# A minibinder on the helical surface of a TetR regulator

The surface covered by the binder is built mostly from helices, with an adjoining loop, and mixes hydrophobic side chains with charged ones. It belongs to a TetR family transcriptional regulator from Desulfatibacillum. The 71-residue minibinder meets it mainly through its first and fourth helices. All structures and outcomes here are computed predictions, and real binding may differ.

Target sequence: MTEQTKENRILDAATLEIAENGYANATMARIAKRANVSSGLIYFYFPKGKLQVLLSITVRFWKILNDRLETQLESISDPVARITEVARLAEFMLVRDNNRLYLAKVLIEELPRMFMINDEELKDTRMEITIQNRKFIHTIDSIIKDGQDQGIFDRDLNPSAVRQVLYGAVEMLLYGLFIKASRNEDLGYGKDDVKYTLDMLIWKFLCKTP

Starting binder: MFKILSKEEVDKILEKLKKYYEKGDIEKFVEWLKDKGITLREASLNVKFSGGDEEKQQALSIFIKKLAFLF

Computed backbone of the complex, before any changes:
């Protein structure tokens, strides 16, 4: 879709511009130039300016994540594999390559701007972030409950509490990978260690084997 | 020893985070926490589990946790 492709070019350019220069120094004009689009076109897609662009980067991230999960989970029936895929895909989306490193940087560093700065004109865009985040949460809770119903996951665990434990594990591991990538520092573990650690946590924590 | 903070203390942390983030001076937020005897890890966890809007509290907790690796 030609309109969606132009919008995506603008958001990719904005991610790079904000990651390199910071939100305050980024400008719509420099984003348009980097995206090879006119100033008129960028304001046609984002008439409410730079904050709308930032929020739209976040909306797109969650939509892509949820869409890929839906597609990939269609072919996975094992509840352990399904919840493992959720954890790995979130990590993969944030830190897999140089463009995703820029995305992770923007998303983490601008979280206070997304959630603490009130802008009534962007209420609908901010609500879309909430809708997408709740969809992701429902996917996780659904997988946990289905695994409990199948007798694979421990039925005495509360799905919401399980989600918080999994969030904590994934957050800590991603945090390390983000810092390592941002500073070119060695934190003593890499991607293979994250994969193994999450696999063992899921197996030992969630699965009840008599 | 990990501190469990009151709702009022968490609300103050969020107020200070907003103030210093908006000013572009996040180092002063870190210094303020240190002066209060609150580690960045403690602040992050207390914000995460403070109730209310789970999406917002999770997001702000992640940001504060990032600061712990920087400072």
């Amino acid at each position: 879709m030609t309109e969606q492709t132009k919008e995506n070019r603008i958001l990719d350019a904005a991610t790079l511009e904000i990651a390199e220069n910071g939100y305050a120094n980024a400008t719509m004009a420099r984003i348009a130039k980097r995206a090879n689009v006119s100033s008129g076109l960028i304001y046609f897609y984002f008439p409410k300016g730079k904050l709308q662009v930032l929020l739209s980067i976040t909306v797109r991230f969650w939509k892509i994540l949820n869409d890929r999960l839906e597609t990939q989970l269609e072919s996975i029936s094992d509840p352990v594999a399904r919840i493992t895929e959720v954890a790995r895909l979130a990590e993969f989306m944030l830190v897999r390559d140089n463009n995703r490193l820029y995305l992770a940087k923007v998303l983490i560093e601008e979280l206070p701007r997304m959630f603490m700065i009130n802008d009534e004109e962007l209420k609908d865009t901010r609500m879309e972030i909430t809708i997408q985040n709740r969809k992701f949460i429902h996917t996780i809770d659904s997988i946990i409950k289905d695994g409990q119903d199948q007798g694979i996951f421990d039925r005495d665990l509360n799905p919401s509490a399980v989600r918080q434990v999994l969030y904590g594990a994934v957050e800590m591991l991603l945090y390390g990978l983000f810092i390592k990538a941002s500073r070119n520092e060695d934190l003593g573990y890499g991607k293979d260690d994250v994969k193994y650690t999450l696999d063992m946590l899921i197996w030992k924590f969630l699965c009840k084997t008599p | 020893m990990f501190k469990i903070l009151s709702k009022e203390e968490v609300d103050k942390i969020l107020e200070k985070l907003k103030k210093y983030y908006e000013k572009g001076d996040i180092e002063k937020f870190v210094e303020w926490l240190k002066d209060k005897g609150i580690t960045l890890r403690e602040a992050s966890l207390n914000v995460k589990f403070s109730g209310g809007d789970e999406e917002k509290q999770q997001a702000l907790s992640i940001f504060i946790k990032k600061l712990a690796f920087l400072f």

Each design changes the parent sequence, meaning the best binder so far, and is compared with it. Residues numbered below 100 belong to the binder, and those above 100 to the target.

## The contacts of helices 1 and 4

The first design is Leu17Tyr + Phe63Leu. In the parent sequence, Leu17 in helix 1 rests against the target's Met116, and Phe63 in helix 4 lies on Glu109 and Pro112. The design scores below its parent, and the prediction cannot place it reliably on the target. Leucine may cover Pro112 less well than a flat ring, but the change at position 17 could equally be responsible.

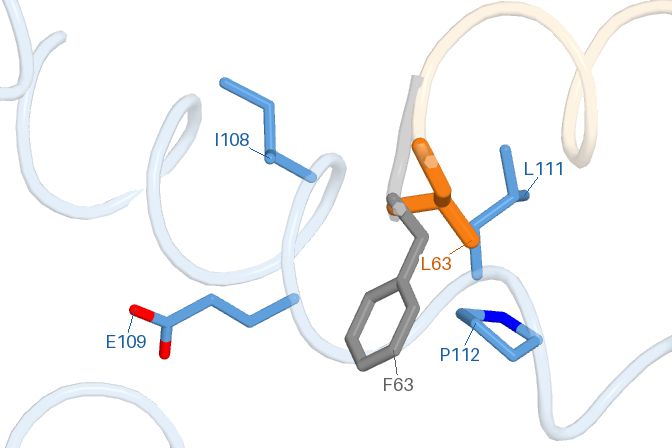
Phe63Leu near the target's Ile108, Glu109, Leu111 and Pro112, with the old side chain in gray, the new one in orange and target residues in blue. In every panel, a dashed line is a polar contact in that particular model; some don't hold up in repeat predictions, and the text doesn't count them.

Leu17Pro + Glu54Ser alters the same leucine beside Met116, along with a helix 4 glutamate that forms a salt bridge to Arg163 and a hydrogen bond to Gln164. This pair comes out behind, again without a dependable arrangement. Proline tends to disrupt helices and serine has no charge to offer arginine, so either might contribute.

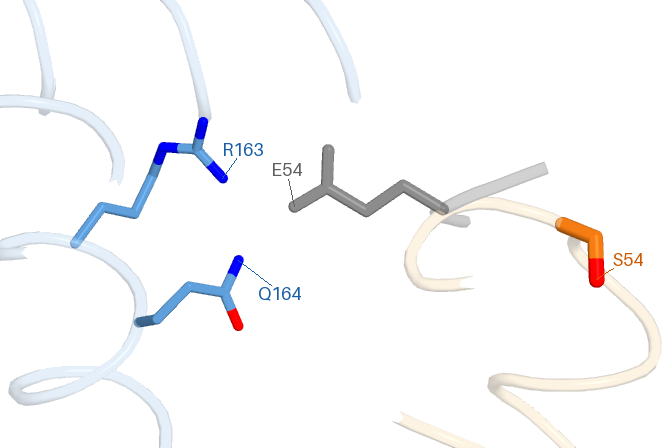
Glu54Ser laid onto the earlier design's pose, beside the target's Arg163 and Gln164.

In Glu22His + Ile62Phe, the original helix 1 glutamate only grazes Ile117. Ile62, in helix 4, touches Leu111 and hydrogen-bonds to Tyr175 through its backbone. The changes are expected to hurt. The binder's placement becomes uncertain, so crowding by the larger phenylalanine is only a conjecture.

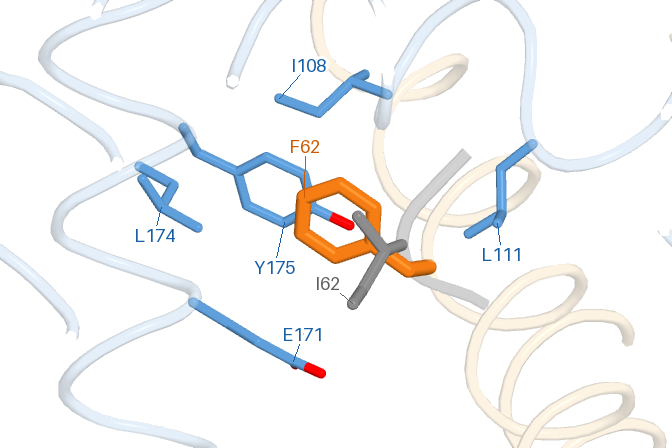
Ile62Phe among the target's Ile108, Leu111, Glu171, Leu174 and Tyr175.

Lys18Phe replaces a helix 1 lysine that leans on Met116. The modelled interface improves greatly, and this design becomes the parent sequence. Phe18 spans Pro112, Phe115 and Met116, a nonpolar patch that probably suits an aromatic ring better than a flexible, charged chain. Nearby, Tyr21 and Glu22 now reach Met116 while Leu17 and Leu60 leave it. Glu55 gains a salt bridge to Arg126 and loses contact with Asn133.

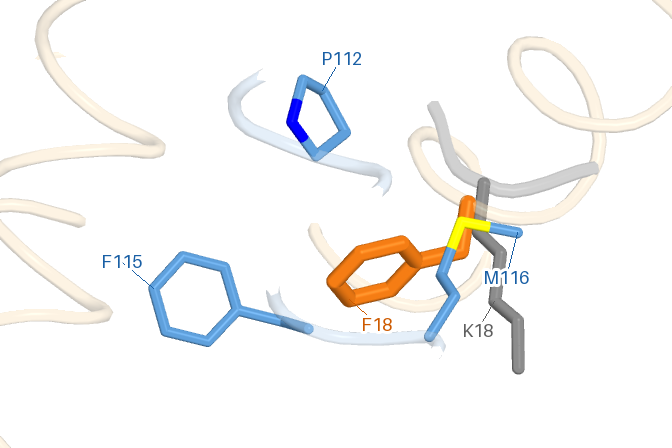
Lys18Phe beside the target's Pro112, Phe115 and Met116.

## Polar contacts and their neighbors

Tyr21Leu + Phe69Tyr changes an aromatic residue in each helix. Tyr21 hydrogen-bonds to Glu110 and the backbone of Glu109 while lying against Pro112, Arg113 and Met116; Phe69 sits on Met172 and Tyr175. The design scores far below the parent sequence and has no well-defined position on the target. Leucine cannot reproduce the tyrosine's hydrogen bonds, although this pair alone cannot show which change matters.

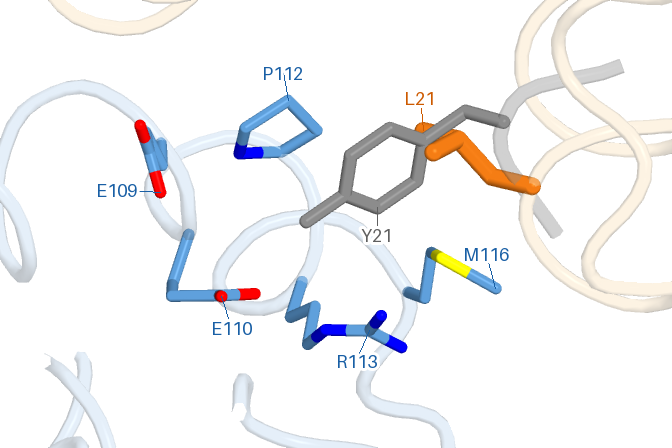
Tyr21Leu with the target's Glu109, Glu110, Pro112, Arg113 and Met116.

Glu55Lys + Lys65Arg involves charged residues of helix 4. Glu55 pairs with Arg126, hydrogen-bonds to Thr130 and lies against Phe115, while Lys65 pairs with Glu171. The modelled interface deteriorates sharply, leaving no trustworthy complex to inspect. Arginine preserves the charge at 65, whereas lysine puts a positive charge near Arg126. Repulsion there is plausible, but is not tested separately.

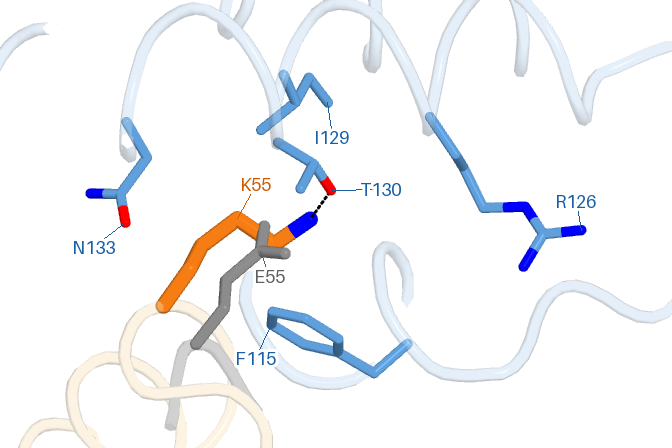
Glu55Lys near the target's Phe115, Arg126, Ile129, Thr130 and Asn133.

Glu22Ala + Lys56Arg shortens the residue touching Met116 and enlarges a helix 4 residue that rests on Phe115. It comes out far behind in the prediction, with its docking unresolved. Both changes border the patch covered by Phe18, but the contacts do not explain so large a loss.

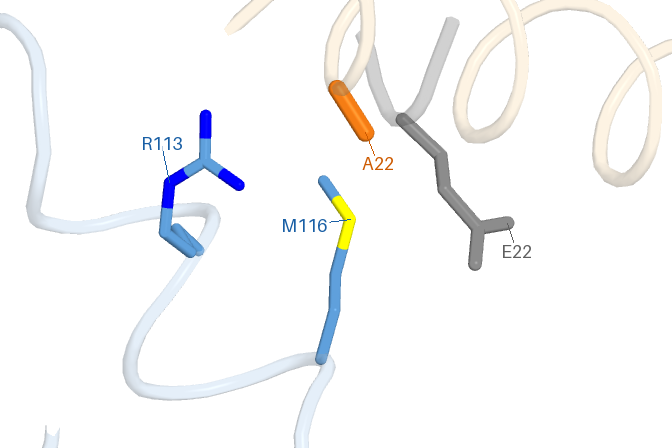
Glu22Ala beside the target's Arg113 and Met116.

Glu55Asp removes one methylene from the glutamate that meets Phe115, Arg126 and Thr130. This change is expected to hurt considerably. Asp55 keeps the salt bridge and hydrogen bond but no longer nestles against Phe115 and Thr130, and Ile62 loses contact with Glu171. In this parent sequence, the longer side chain seems to provide useful packing as well as charge.

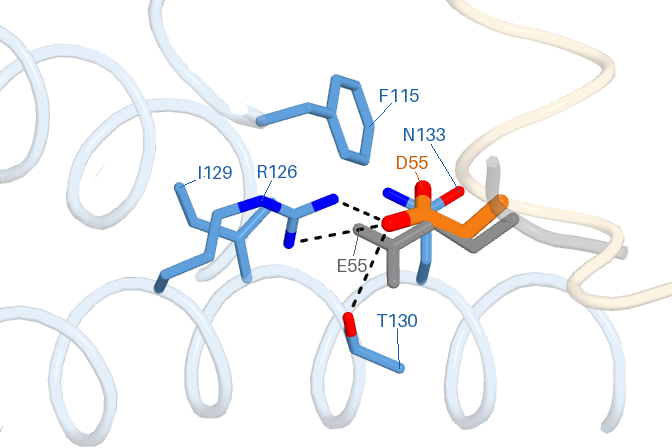
Glu55Asp with the target's Phe115, Arg126, Ile129, Thr130 and Asn133.

Gln58Lys + Ile62Val changes residues one turn apart in helix 4. Gln58 contacts Tyr167, and Ile62 contacts Leu111 and Glu171. The result falls far below the parent sequence, and the prediction does not settle on a binding mode. Valine might leave a gap over Leu111, though its effect cannot be separated from that of the added charge.

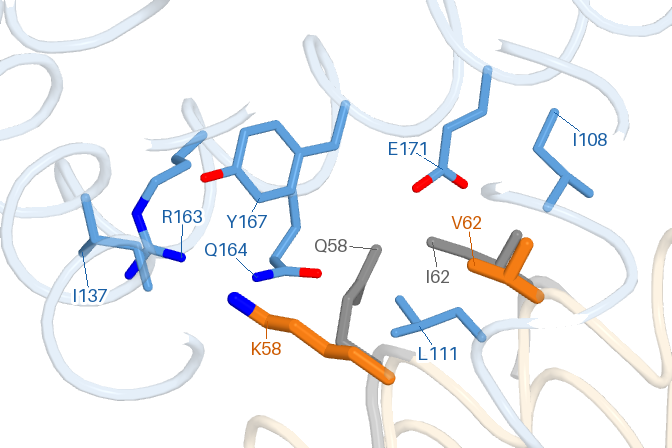
Ile62Val + Gln58Lys among the target's Ile108, Leu111, Ile137, Arg163, Gln164, Tyr167 and Glu171.

## Helix 1 and the surface around Met116

Phe18Arg + Glu22Met replaces the ring on Pro112, Phe115 and Met116 and the neighboring glutamate on Met116. The modelled interface deteriorates greatly. Arg18 touches Met116 and hydrogen-bonds to its backbone but leaves Pro112 and Phe115, while Met22 lies against Ile117. Among other shifts, Lys66 gains a salt bridge to Glu109 and Glu55 loses its own to Arg126. Losing the ring is a likely cause, since lysine at 18 also scores far below phenylalanine, though Met22 may contribute.

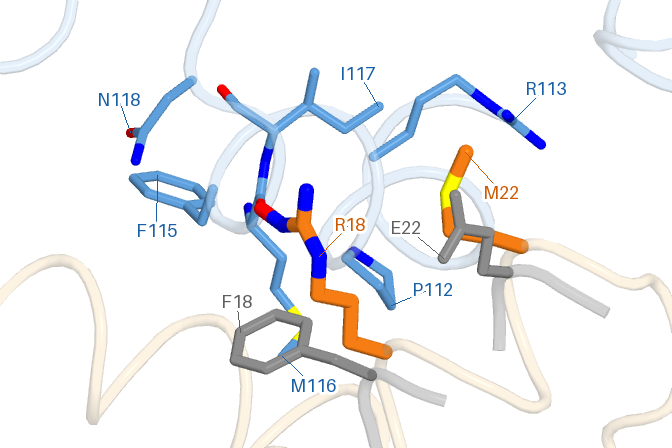
Phe18Arg + Glu22Met near the target's Pro112, Arg113, Phe115, Met116, Ile117 and Asn118.

Tyr21Leu now appears alone, replacing the residue that hydrogen-bonds to Glu109 and Glu110 and covers Pro112, Arg113 and Met116. It scores far below the parent sequence, with no credible placement. This change is therefore enough to account for the earlier loss with Phe69Tyr. The site probably needs the tyrosine's hydroxyl, its broad ring, or both.

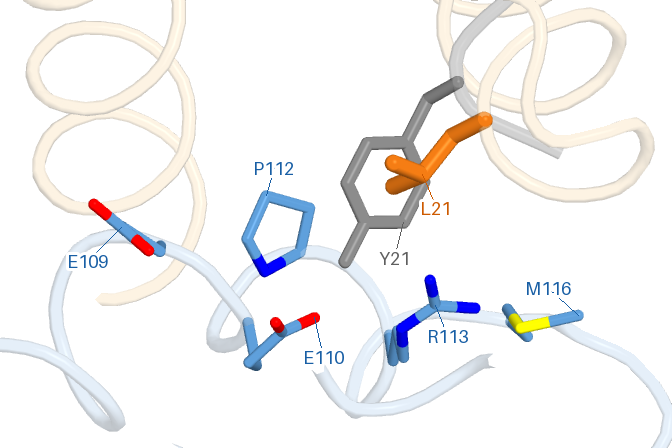
Tyr21Leu as a single change, beside the target's Glu109, Glu110, Pro112, Arg113 and Met116.

## Along the face of helix 4

Glu55Asp + Lys66Tyr shortens the acid at Phe115, Arg126 and Thr130, and replaces a lysine lying on Ile108 and Tyr175. The design comes out ahead, and both changes enter the parent sequence. Tyr66 contacts Ile108, Glu109, Tyr175 and Phe178 and hydrogen-bonds to Glu109. Asp55 only brushes Phe115 and Thr130, Glu54 loses its salt bridge to Arg163, and Ala59 leaves Leu111. Because Glu55Asp alone scores far below the same parent, the gain probably comes from Tyr66, whose ring suits the nonpolar surroundings while its hydroxyl can engage the acid.

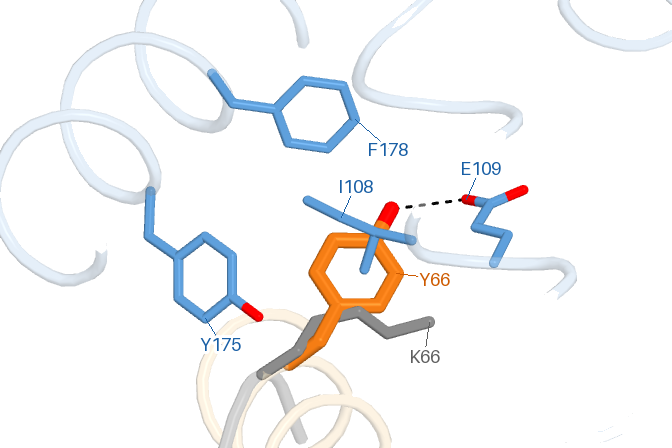
Lys66Tyr with the target's Ile108, Glu109, Tyr175 and Phe178.

Gln57Ala + Phe63Tyr changes a glutamine with no consistent target contact and the ring on Glu109 and Pro112. It scores above the parent sequence and takes its place. Tyr63 keeps those contacts and adds Leu111, while Ala57 makes no steady contact. Broader packing at 63 could help, as could alanine's preference for helices; neither change is tested alone.

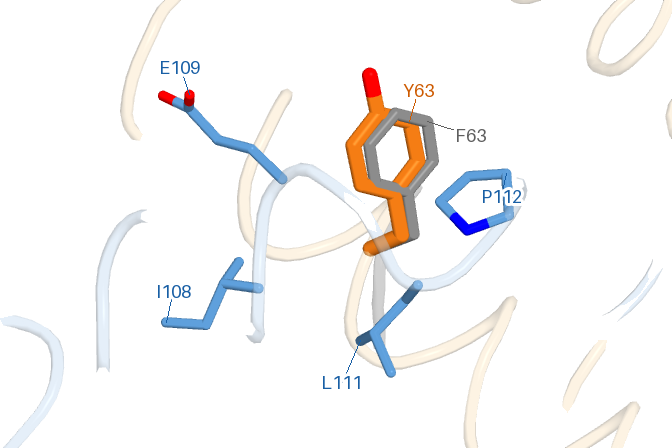
Phe63Tyr beside the target's Ile108, Glu109, Leu111 and Pro112.

In Glu22Ile + Gln58Arg, the outgoing glutamate rests on Met116, and the glutamine only skims Gln164, Tyr167 and Glu171. The pair comes out behind. Arg58 lies on Tyr167 and forms a salt bridge to Glu171, and Asp55 gains a hydrogen bond to Thr130, but Ile22 merely grazes Arg113. Phe18 trades Pro112 and Phe115 for Ile117, and Met116 touches Leu60 in place of Tyr21. The disturbed packing of helix 1 may outweigh the new polar contacts.

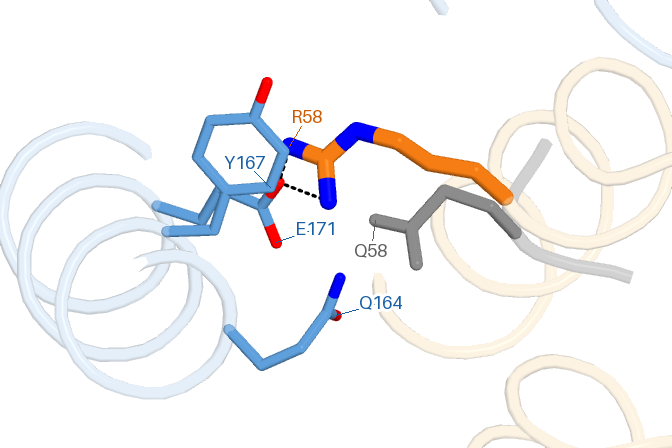
Gln58Arg near the target's Gln164, Tyr167 and Glu171.

Lys56Pro changes the helix 4 lysine that lies against Phe115. The modelled interface deteriorates markedly. Pro56 still touches Phe115, but Phe18 no longer does, and Asp55 loses the salt bridge that it makes with Arg134 in this parent sequence. Proline's restricted backbone may shift the helix enough to disturb these surrounding contacts.

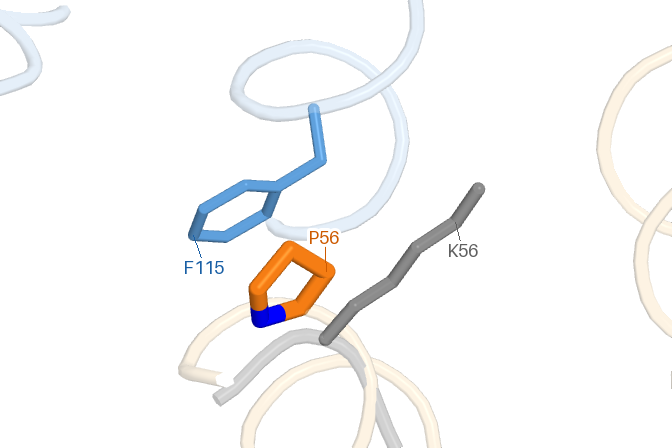
Lys56Pro beside the target's Phe115.

Ala59Leu enlarges a small helix 4 side chain that also sits on Phe115. It scores below the parent sequence. Leu59 touches both Leu111 and Phe115, and Leu60 now reaches Phe115 too. These added contacts do not explain the loss, although the extra bulk could strain a close fit.

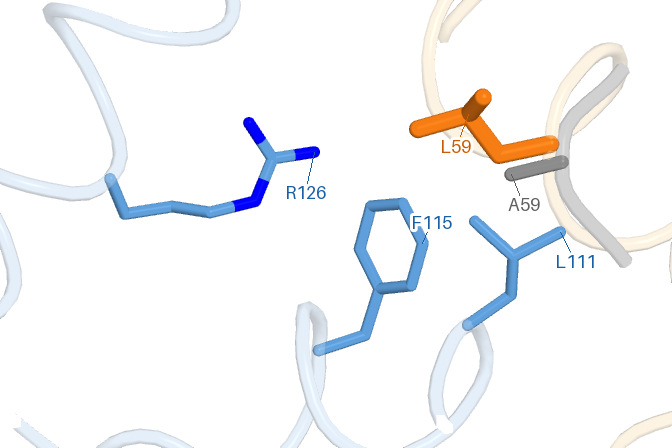
Ala59Leu with the target's Leu111, Phe115 and Arg126.

## The interface as a whole

The best design carries Lys18Phe + Glu55Asp + Gln57Ala + Phe63Tyr + Lys66Tyr. It scores far above the starting binder, and its interface is predicted with confidence.

Final binder: MFKILSKEEVDKILEKLFKYYEKGDIEKFVEWLKDKGITLREASLNVKFSGGDEDKAQALSIYIKYLAFLF

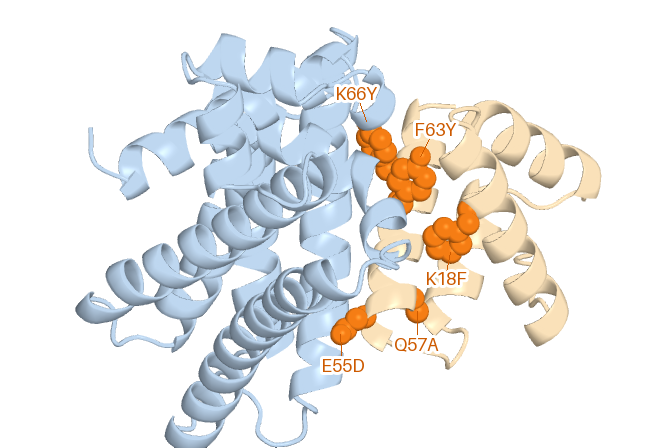
The final complex, with the target in pale blue, the binder in pale orange and side chains that differ from the start as orange spheres.

The predictions favor aromatic side chains over the target's nonpolar patches. The clearest evidence is in helix 1, for phenylalanine at 18, covering Pro112, Phe115 and Met116, and tyrosine at 21, hydrogen-bonding to Glu109 and Glu110. In helix 4, they favor tyrosine at 66, joining packing on Ile108, Tyr175 and Phe178 to a hydrogen bond with Glu109. Tyr63 covers Leu111 and Pro112, though its individual contribution is uncertain, and a small residue at 59 is preferred against Phe115.

Around these positions, the favored design retains Glu22 on Met116, Ile62 on Leu111, and Phe69 on Met172, Tyr175 and Ile179. It also matches charges, with an acid at 55 facing Arg134 and Lys65 facing Glu171. The predictions argue against lysine at 18, leucine at 21 or 59, proline at 56, and shortening Glu55 on its own. Arginine at 18 and lysine at 55 also look unfavorable, but only in paired changes. An added salt bridge or hydrophobic contact is not in itself expected to help, particularly if the aromatic packing around Pro112 and Phe115 gives way.